# Editing a nanobody against EIICBA-Glc 2

The target is EIICBA-Glc 2 from Pasteurellaceae, a glucose phosphotransferase system component, of which the sequence here may represent a single domain. The binding site spans a flexible-looking N-terminal stretch, a set of strands and the C-terminal helix, and mixes hydrophobic with charged side chains.

Target sequence: MGILDSLKNRCCTKKATTESSSSALSLEDKAEKFIEALGGSGNIEVLDTCITRLRLVLKDRSLVNKTRLNELGSKGNVKVGEFGLQVIIGSKAIPLAEVMRTKL

The binder is a 124-residue nanobody with the starting sequence: QVQLQQSGGGLVQAGGSLRLSCAASGRTRSVSIMGWFRQAPGKEREFVGGIDRIEATTTYADSVRGRFTISRDDAKATVYLQMNSLKPEDTAVYYCATRARSDGYPSYSGLDIWGQGTQVTVSS

Structure prediction before any mutation:
């Protein structure tokens, strides 16, 4: 693995600890509820993605409602460093993040 | 819609120091990683180092490790490249770059938003 890909192993390591739930919510509604569960748009400093994960920097991780994230389809919520959070979504991570960005 | 504005650079004697700045504007919540690259005349662009805001990690090419340091100021949405113990072979145009969005794994290859470049010249 080359130096340019040094982030790959950290981003995409599987760490699913919960079963994802199926939801009838539109992607728009789901994105709104994800933002609320992350402590609101004001709590989100950075929103990025990996293939299966949201990659976030939050101002205050204590505002995260982990139970609600799991209900919305999170398969795991991995704390990274002091302010980082990776939320494992599966194949819908990129389209979900795209809609979330329109609301931030 | 992220723009990168570079500043710093210039002429310095060997052994000296310079600090380059890369300021992001626009939708800065999209900026998670920042890479620094350089290109000397007649050579291919090469990776210098990078920073990931999510992992809070930095990475450096072997040629600059121990001499260059990447840091950030989140309030200013700015990333810095502190270059110490400069050598004539560090002479190049330096670029910062980030990705707007990716369908794949985050990587310092394939970055799609680039700063305008700044010249660093190290005299012997």
């Amino acid at each position: 693995m080359g130096i340019l890909d040094s982030l790959k192993n950290r981003c995409c390591t599987k760490k699913a600890t919960t079963e994802s739930s199926s939801s009838a919510l539109s992607l728009e509604d789901k994105a709104e509820k994800f933002i609320e569960a992350l402590g609101g748009s004001g709590n989100i400093e950075v929103l990025d993605t990996c293939i299966t994960r949201l990659r976030l920097v939050l101002k205050d991780r204590s505002l995260v409602n982990k139970t609600r994230l799991n209900e919305l389809g999170s398969k795991g919520n991995v704390k990274v460093g002091e302010f980082g959070l990776q939320v494992i979504i599966g194949s819908k991570a990129i389209p979900l993040a795209e809609v979330m960005r329109t609301k931030l | 819609q992220v723009q990168l504005q570079q500043s710093g650079g210039g002429l310095v004697q060997a052994g000296g120091s310079l600090r380059l700045s890369c300021a992001a504007s626009g939708r800065t919540r999209s900026v998670s990683i920042m890479g620094w690259f350089r290109q000397a005349p007649g050579k291919e662009r090469e990776f210098v180092g990078g920073i990931d805001r999510i992992e809070a990690t930095t990475t450096y090419a072997d040629s600059v490790r121990g001499r260059f340091t990447i840091s950030r100021d989140d309030a200013k949405a700015t990333v810095y490249l502190q270059m110490n113990s400069l050598k004539p072979e560090d002479t190049a145009v330096y670029y910062c770059a980030t990705r707007a969005r990716s369908d794949g794994y985050p990587s310092y290859s394939g970055l799609d938003i680039w700063g305008q470049g700044t010249q660093v010249t190290v005299s012997s």

Residues are numbered sequentially along each chain, not by an antibody convention. All structures and binding effects described here come from computation rather than measurement.

In the starting model, the binder's CDR1 lies against target residues I44 to D48 and the C-terminus. CDR2 covers the strand carrying target R55, while CDR3 meets the target's N-terminal stretch and D48 to I51. Each candidate is made from, and compared with, the best design so far, called the incumbent.

## 1. I33Y/S107R

There is reason to expect that I33Y/S107R weakens binding. In the incumbent, I33 of CDR1 rests against target L7, and S107 of CDR3 hydrogen-bonds to target D5 and the L4 backbone. The candidate has no reliable modelled placement. Both replacements are larger and may crowd the N-terminal stretch, but their effects cannot be separated. The starting design remains the incumbent.

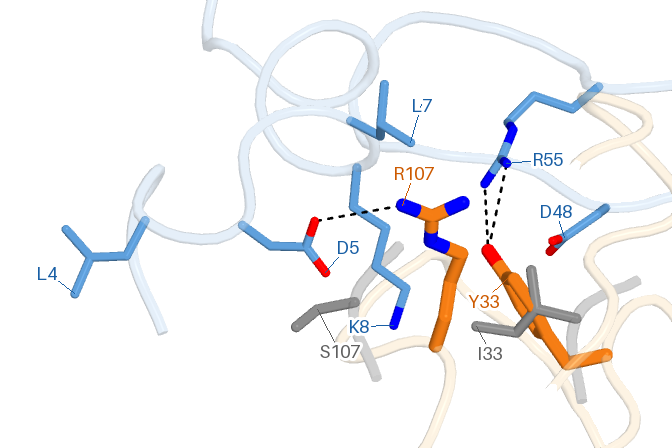
I33Y/S107R near target L4, D5 and L7, with old side chains gray, new ones orange and target residues blue. These views use one predicted model apiece and draw its polar contacts as dashes; the text goes by what most predictions agree on, which may be fewer bonds.

## 2. R53M/Y108W

The predicted interaction benefits from R53M/Y108W. In CDR2, R53 gives up a salt bridge to target E45 and contact with V46, and methionine only grazes target V57. In CDR3, W108 preserves tyrosine's packing against target L4 and L7 and its backbone hydrogen bond to L4, while adding a hydrogen bond to S6. That bond is a plausible source of the gain, though this pairing cannot establish it. Both edits are carried forward.

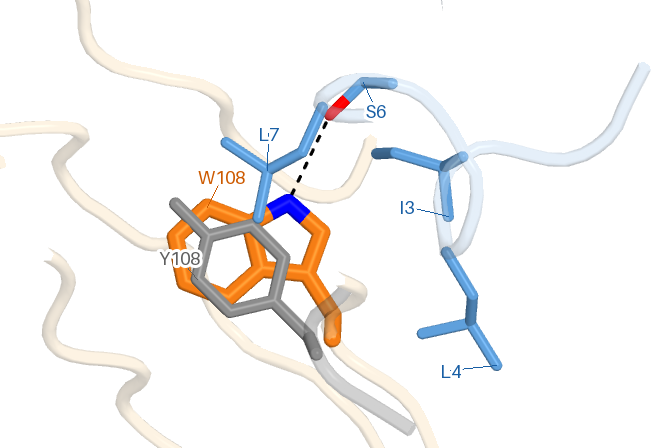
Y108W beside target I3, L4, S6 and L7.

## 3. R29Q/E55Y

The computed effect of R29Q/E55Y is a large loss of target engagement. The incumbent's R29, in CDR1, lies against target E45 and L104 and hydrogen-bonds to the backbones of I44 and L47. Its E55, in CDR2, touches target V80 and forms a salt bridge with R10. The candidate removes both charges and finds no dependable binding position. Either edit could be responsible, and neither is kept.

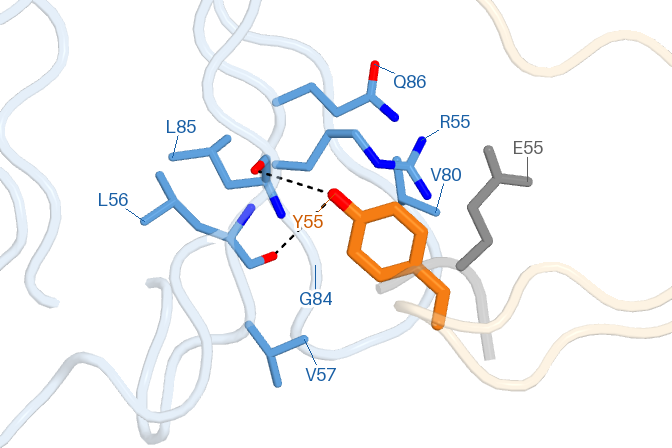
E55Y near target R55, V57, V80 and Q86.

## 4. V31T/Y105R

With V31T/Y105R, predicted affinity falls far below the incumbent's. V31 of CDR1 only brushes target V46, whereas Y105 of CDR3 nestles among target K8, C11, C12, C50 and I51. No trustworthy complex emerges for the candidate. Replacing a well-packed ring with a positive charge near target K8 is the likelier cause, although it is not tested alone. Both edits are dropped.

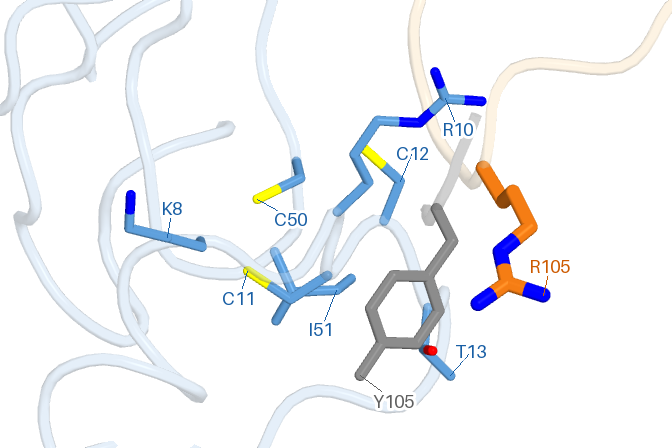
Y105R among target K8, C11, C12, C50 and I51.

## 5. R99Y

If R99Y is made, the binder is expected to bind much worse. R99 of CDR3 forms a salt bridge with target D48 and a hydrogen bond to the T49 backbone, despite sitting near the like charge of target R55. Tyrosine cannot supply that salt bridge, and the candidate's placement becomes uncertain. Pairing with D48 appears to outweigh any repulsion, so R99 stays.

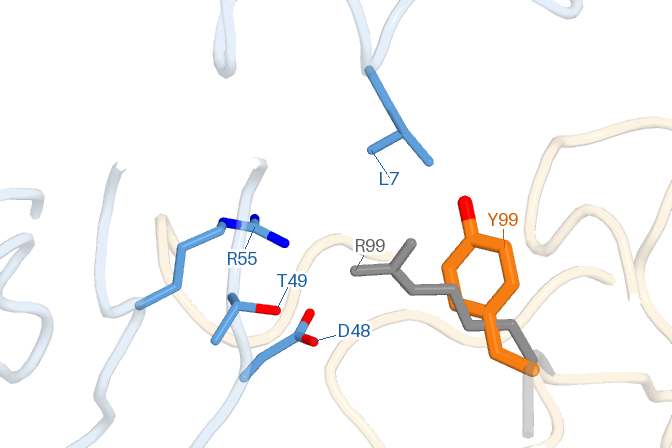
R99Y, laid onto the earlier design's pose, near target D48, T49 and R55.

## 6. M53Y

The model gives reason to expect stronger binding from M53Y. Methionine at this CDR2 position grazes target V57, and tyrosine lightly touches both V46 and V57. Elsewhere, binder T57 gains a hydrogen bond to target R10. The broad ring may cover the two valines better or settle the loop, but such faint contacts explain little. This candidate becomes the incumbent.

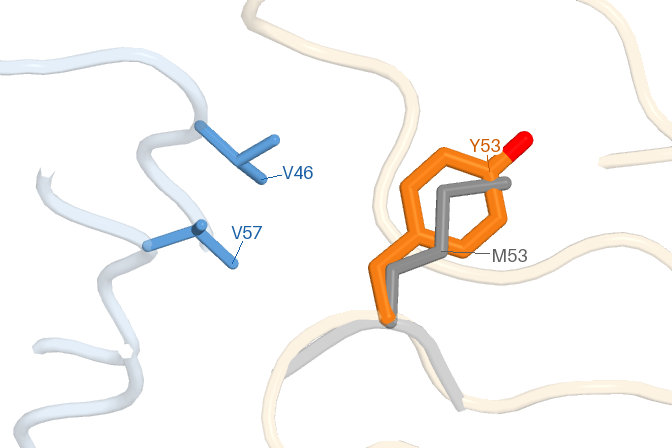
M53Y beside target V46 and V57.

## 7. S102L

The modelled interaction benefits greatly from S102L. Serine at this CDR3 position hydrogen-bonds to target D48, T49 and R101. Leucine forgoes those bonds but packs against all three residues and reaches A97 and E98 on the target's C-terminal helix. Binder A100 also gains a hydrogen bond from its backbone to target R101, and binder R99 no longer sits close to target R55.

Charged residues have nonpolar carbons too, and leucine probably succeeds by filling the space they line between strand and helix. The edit is carried forward.

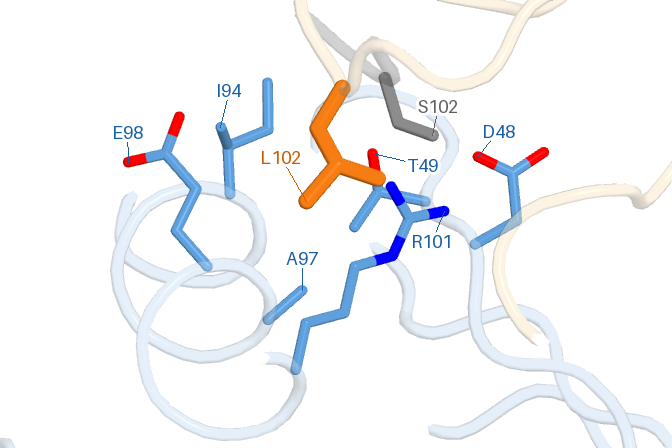
S102L among target D48, T49, A97, E98 and R101.

## 8. T28A/Y105F

Predicted engagement is sharply reduced by T28A/Y105F. T28 of CDR1 has only a glancing contact with target E45, and alanine has no consistent partner. Y105 packs against target K8, C12 and I51, but phenylalanine retains only K8. Binder R29 also loses target I44 and L104, and binder I54 loses target L56. The tyrosine hydroxyl may help seat the ring, although T28A could instead be disturbing CDR1. The incumbent stands.

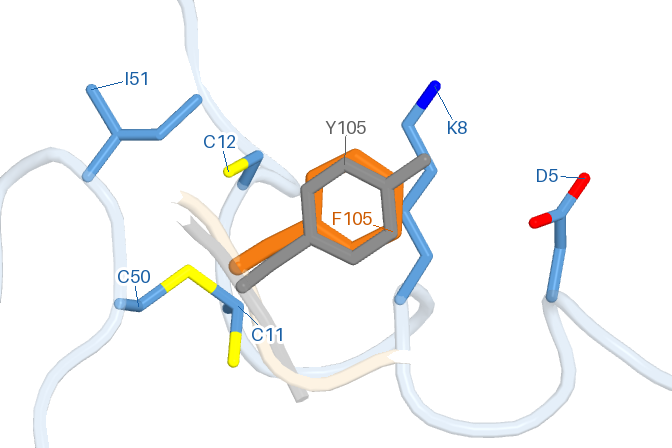
Y105F near target K8, C12 and I51.

## 9. R29F

For R29F, computed affinity is greatly diminished. Arginine lies along target E45 and L104 while hydrogen-bonding to the I44 backbone. Phenylalanine offers a packing surface but neither a charge nor a side-chain hydrogen-bond donor, and the candidate cannot be placed with confidence. This edge of the site seems to need arginine's reach and polar tip, which also fits candidate 3. R29 is retained.

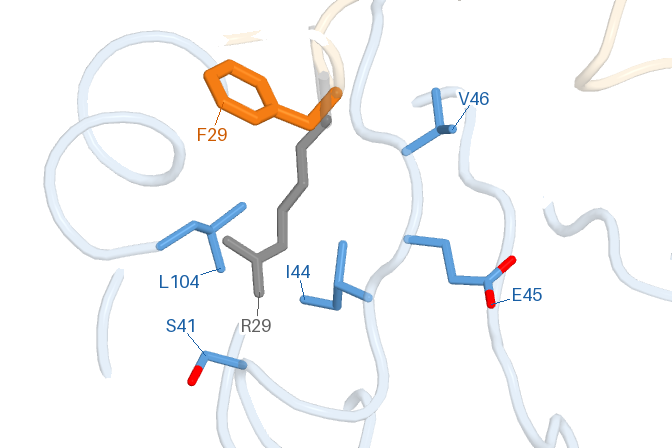
R29F, laid onto the earlier design's pose, near target I44, E45 and L104.

## 10. P106T

With P106T, the binder should bind far less well, according to the prediction. P106 of CDR3 fits against target L7, C11 and C50. Threonine trades these contacts for a hydrogen bond to target R55. Although binder R29 gains a bond to the target S41 backbone, binder I33 and D52 both lose target L7. Proline probably supplies both a compact nonpolar surface and a rigid turn that organizes its neighbours. The edit is discarded.

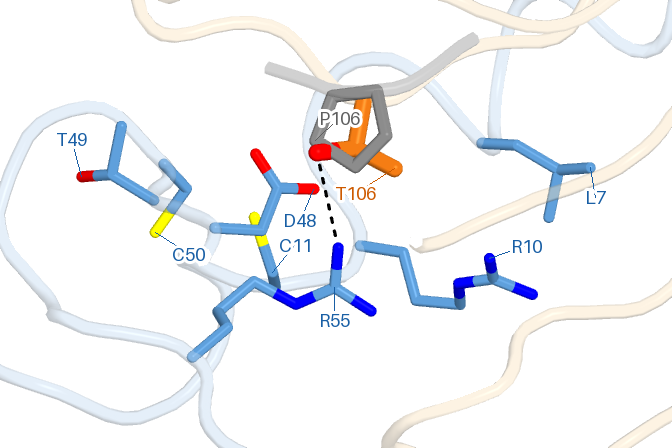
P106T near target L7, C11, C50 and R55.

## 11. P106W

Binding is expected to be weaker with P106W. Tryptophan leaves proline's three partners and instead lies against target N9, with a hydrogen bond between their backbones. The N-terminal stretch appears to shift: framework residue F47 of the binder exchanges target I3 and L4 for L7, which binder I33 loses. A large hydrophobic group evidently does not reproduce proline's fit either, and P106 stays.

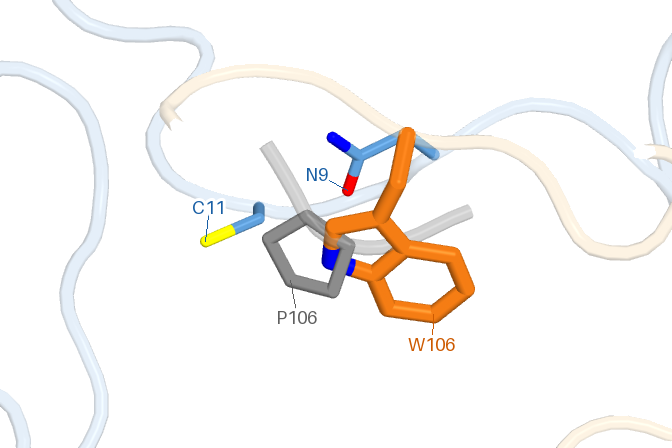
P106W beside target N9 and C11, with the old binder laid onto the new pose.

## 12. W108Y

The predicted interaction suffers badly from W108Y. Restoring tyrosine preserves packing against target L4 and L7, but the hydrogen bonds to S6 and the L4 backbone disappear. Binder T59 also loses its bond to target S6. This reversal isolates one edit from candidate 2 and suggests that the larger indole, with its NH donor, holds the N-terminal stretch in place better. W108 is kept.

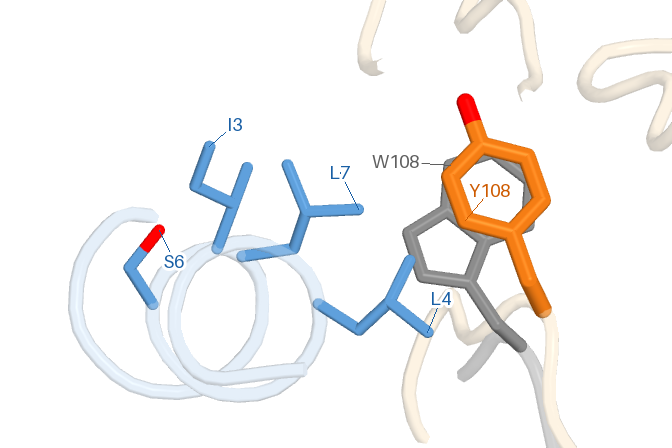
W108Y beside target I3, L4, S6 and L7.

## 13. I54P

The modelled effect of I54P is a steep drop in engagement. I54 of CDR2 lies across the target strand formed by R55, L56 and V57, and with proline no credible binding arrangement is found. Proline has less reach, lacks a backbone NH and restricts the loop, so lost packing and altered shape may both contribute. The incumbent is unchanged.

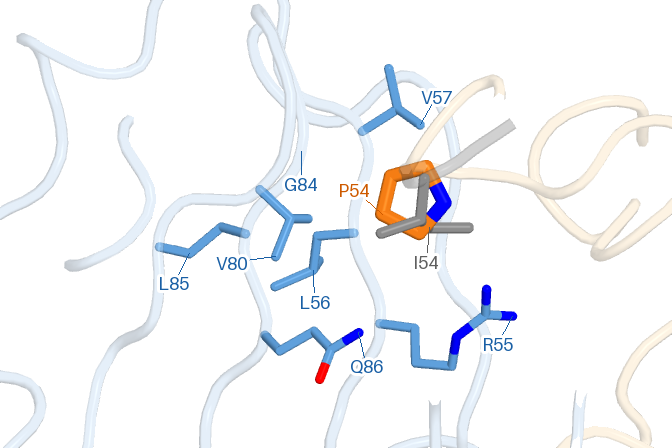
I54P, laid onto the earlier design's pose, near target R55, L56 and V57.

## 14. L102R

L102R leaves predicted affinity below the incumbent's. Arginine gains a salt bridge to target D48, but loses leucine's packing against D48, T49, A97 and E98, and brings a positive charge close to target R101. Binder A100 also loses its bond to that residue. One new ion pair apparently cannot pay for poorer filling and nearby repulsion, so leucine remains.

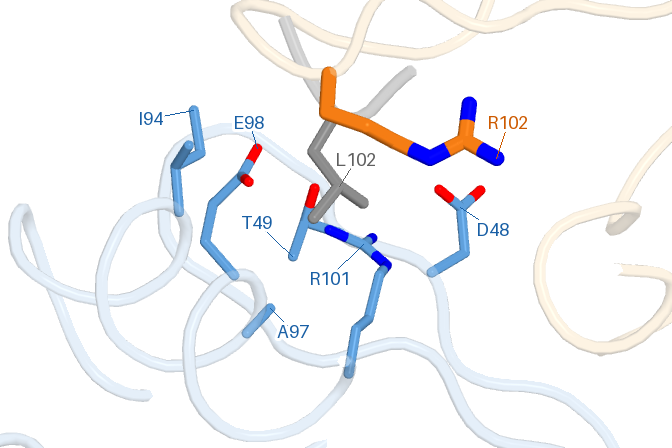
L102R among target D48, T49, A97, E98 and R101.

## 15. S107A

If S107A is made, the binder is predicted to bind about equally well. Serine's hydrogen bond to the target L4 backbone disappears, and alanine merely skims target D5. Other contacts shuffle: binder E55 gains a bond to target Q86, for example, while binder T59 loses one to target S6. The serine hydroxyl therefore seems dispensable, but without a gain the incumbent keeps S107.

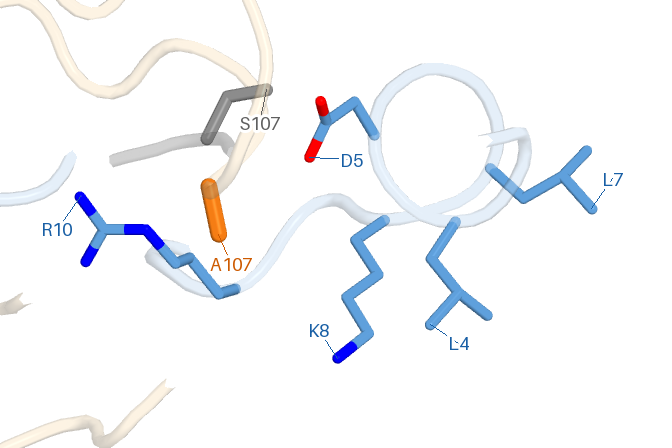
S107A near target L4, D5 and L7.

## 16. E55T

There is reason to expect tighter binding from E55T. Glutamate touches target V80 and R10 and forms a salt bridge with the latter. Threonine keeps only the V80 contact, while binder R29 gains a hydrogen bond to the target S41 backbone. A short, neutral side chain may sit more comfortably beside valine, and an exposed salt bridge can be worth little, but the contacts do not settle the reason. The candidate becomes the incumbent.

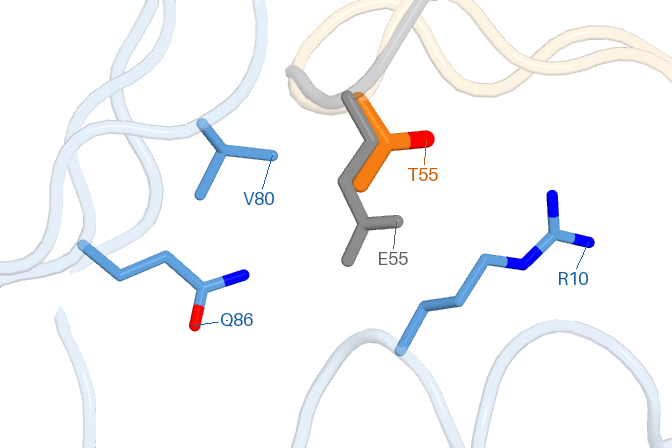
E55T near target R10, V80 and Q86.

## 17. L102S

The computed interaction suffers from L102S. Serine restores hydrogen bonds to target D48 and T49 but loses the helix residues A97, E98 and R101. Binder A100 loses its bond to target R101, and binder R99 again sits near target R55. This reversal supports the inference from candidate 7 that filling the space matters more here than adding polar bonds. L102 stays.

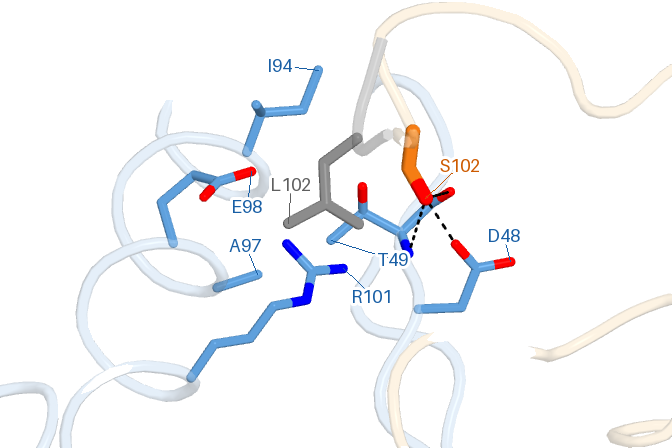
L102S among target D48, T49, A97, E98 and R101.

## What the target wants from a binder

The best design overall is candidate 16, which carries R53Y/E55T/S102L/Y108W. It is predicted to bind far better than the starting design, and its interface is modelled with confidence.

Its sequence is: QVQLQQSGGGLVQAGGSLRLSCAASGRTRSVSIMGWFRQAPGKEREFVGGIDYITATTTYADSVRGRFTISRDDAKATVYLQMNSLKPEDTAVYYCATRARLDGYPSWSGLDIWGQGTQVTVSS

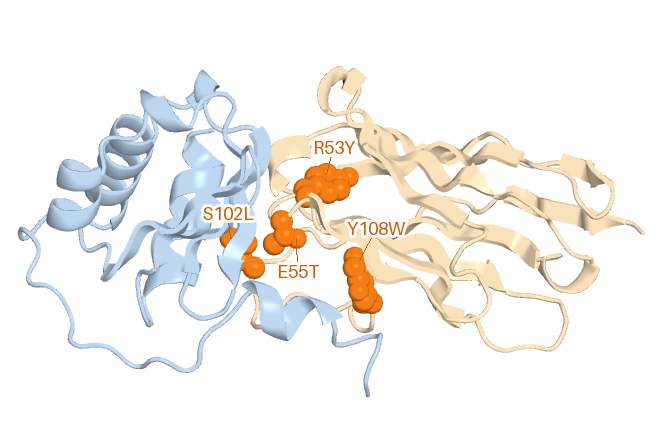
The final complex, with the target pale blue, the binder pale orange and side chains that differ from the start as orange spheres.

The predictions favor a binder that holds the target's N-terminal stretch with well-fitted rings: W108 against target L4, S6 and L7, and P106 against target L7, C11 and C50. Y105 appears useful beside them, although it is only ever changed together with another residue. Between the target's D48 strand and its C-terminal helix, leucine at binder position 102 is preferred to serine or arginine.

Two binder arginines appear to serve as polar anchors, R99 at target D48 and R29 along the target backbone near I44. In CDR2, the predictions favor I54 across the target strand, tyrosine over methionine at 53, and threonine over glutamate at 55. Binder position 107 accepts either serine or alanine.

The edits to avoid, on these predictions, are aromatic replacements for the anchoring arginines, proline at 54, threonine or tryptophan at 106, tyrosine at 108, and a positive charge at 102 beside target R101. Around several charged target residues, close fit appears to be worth more than an additional salt bridge.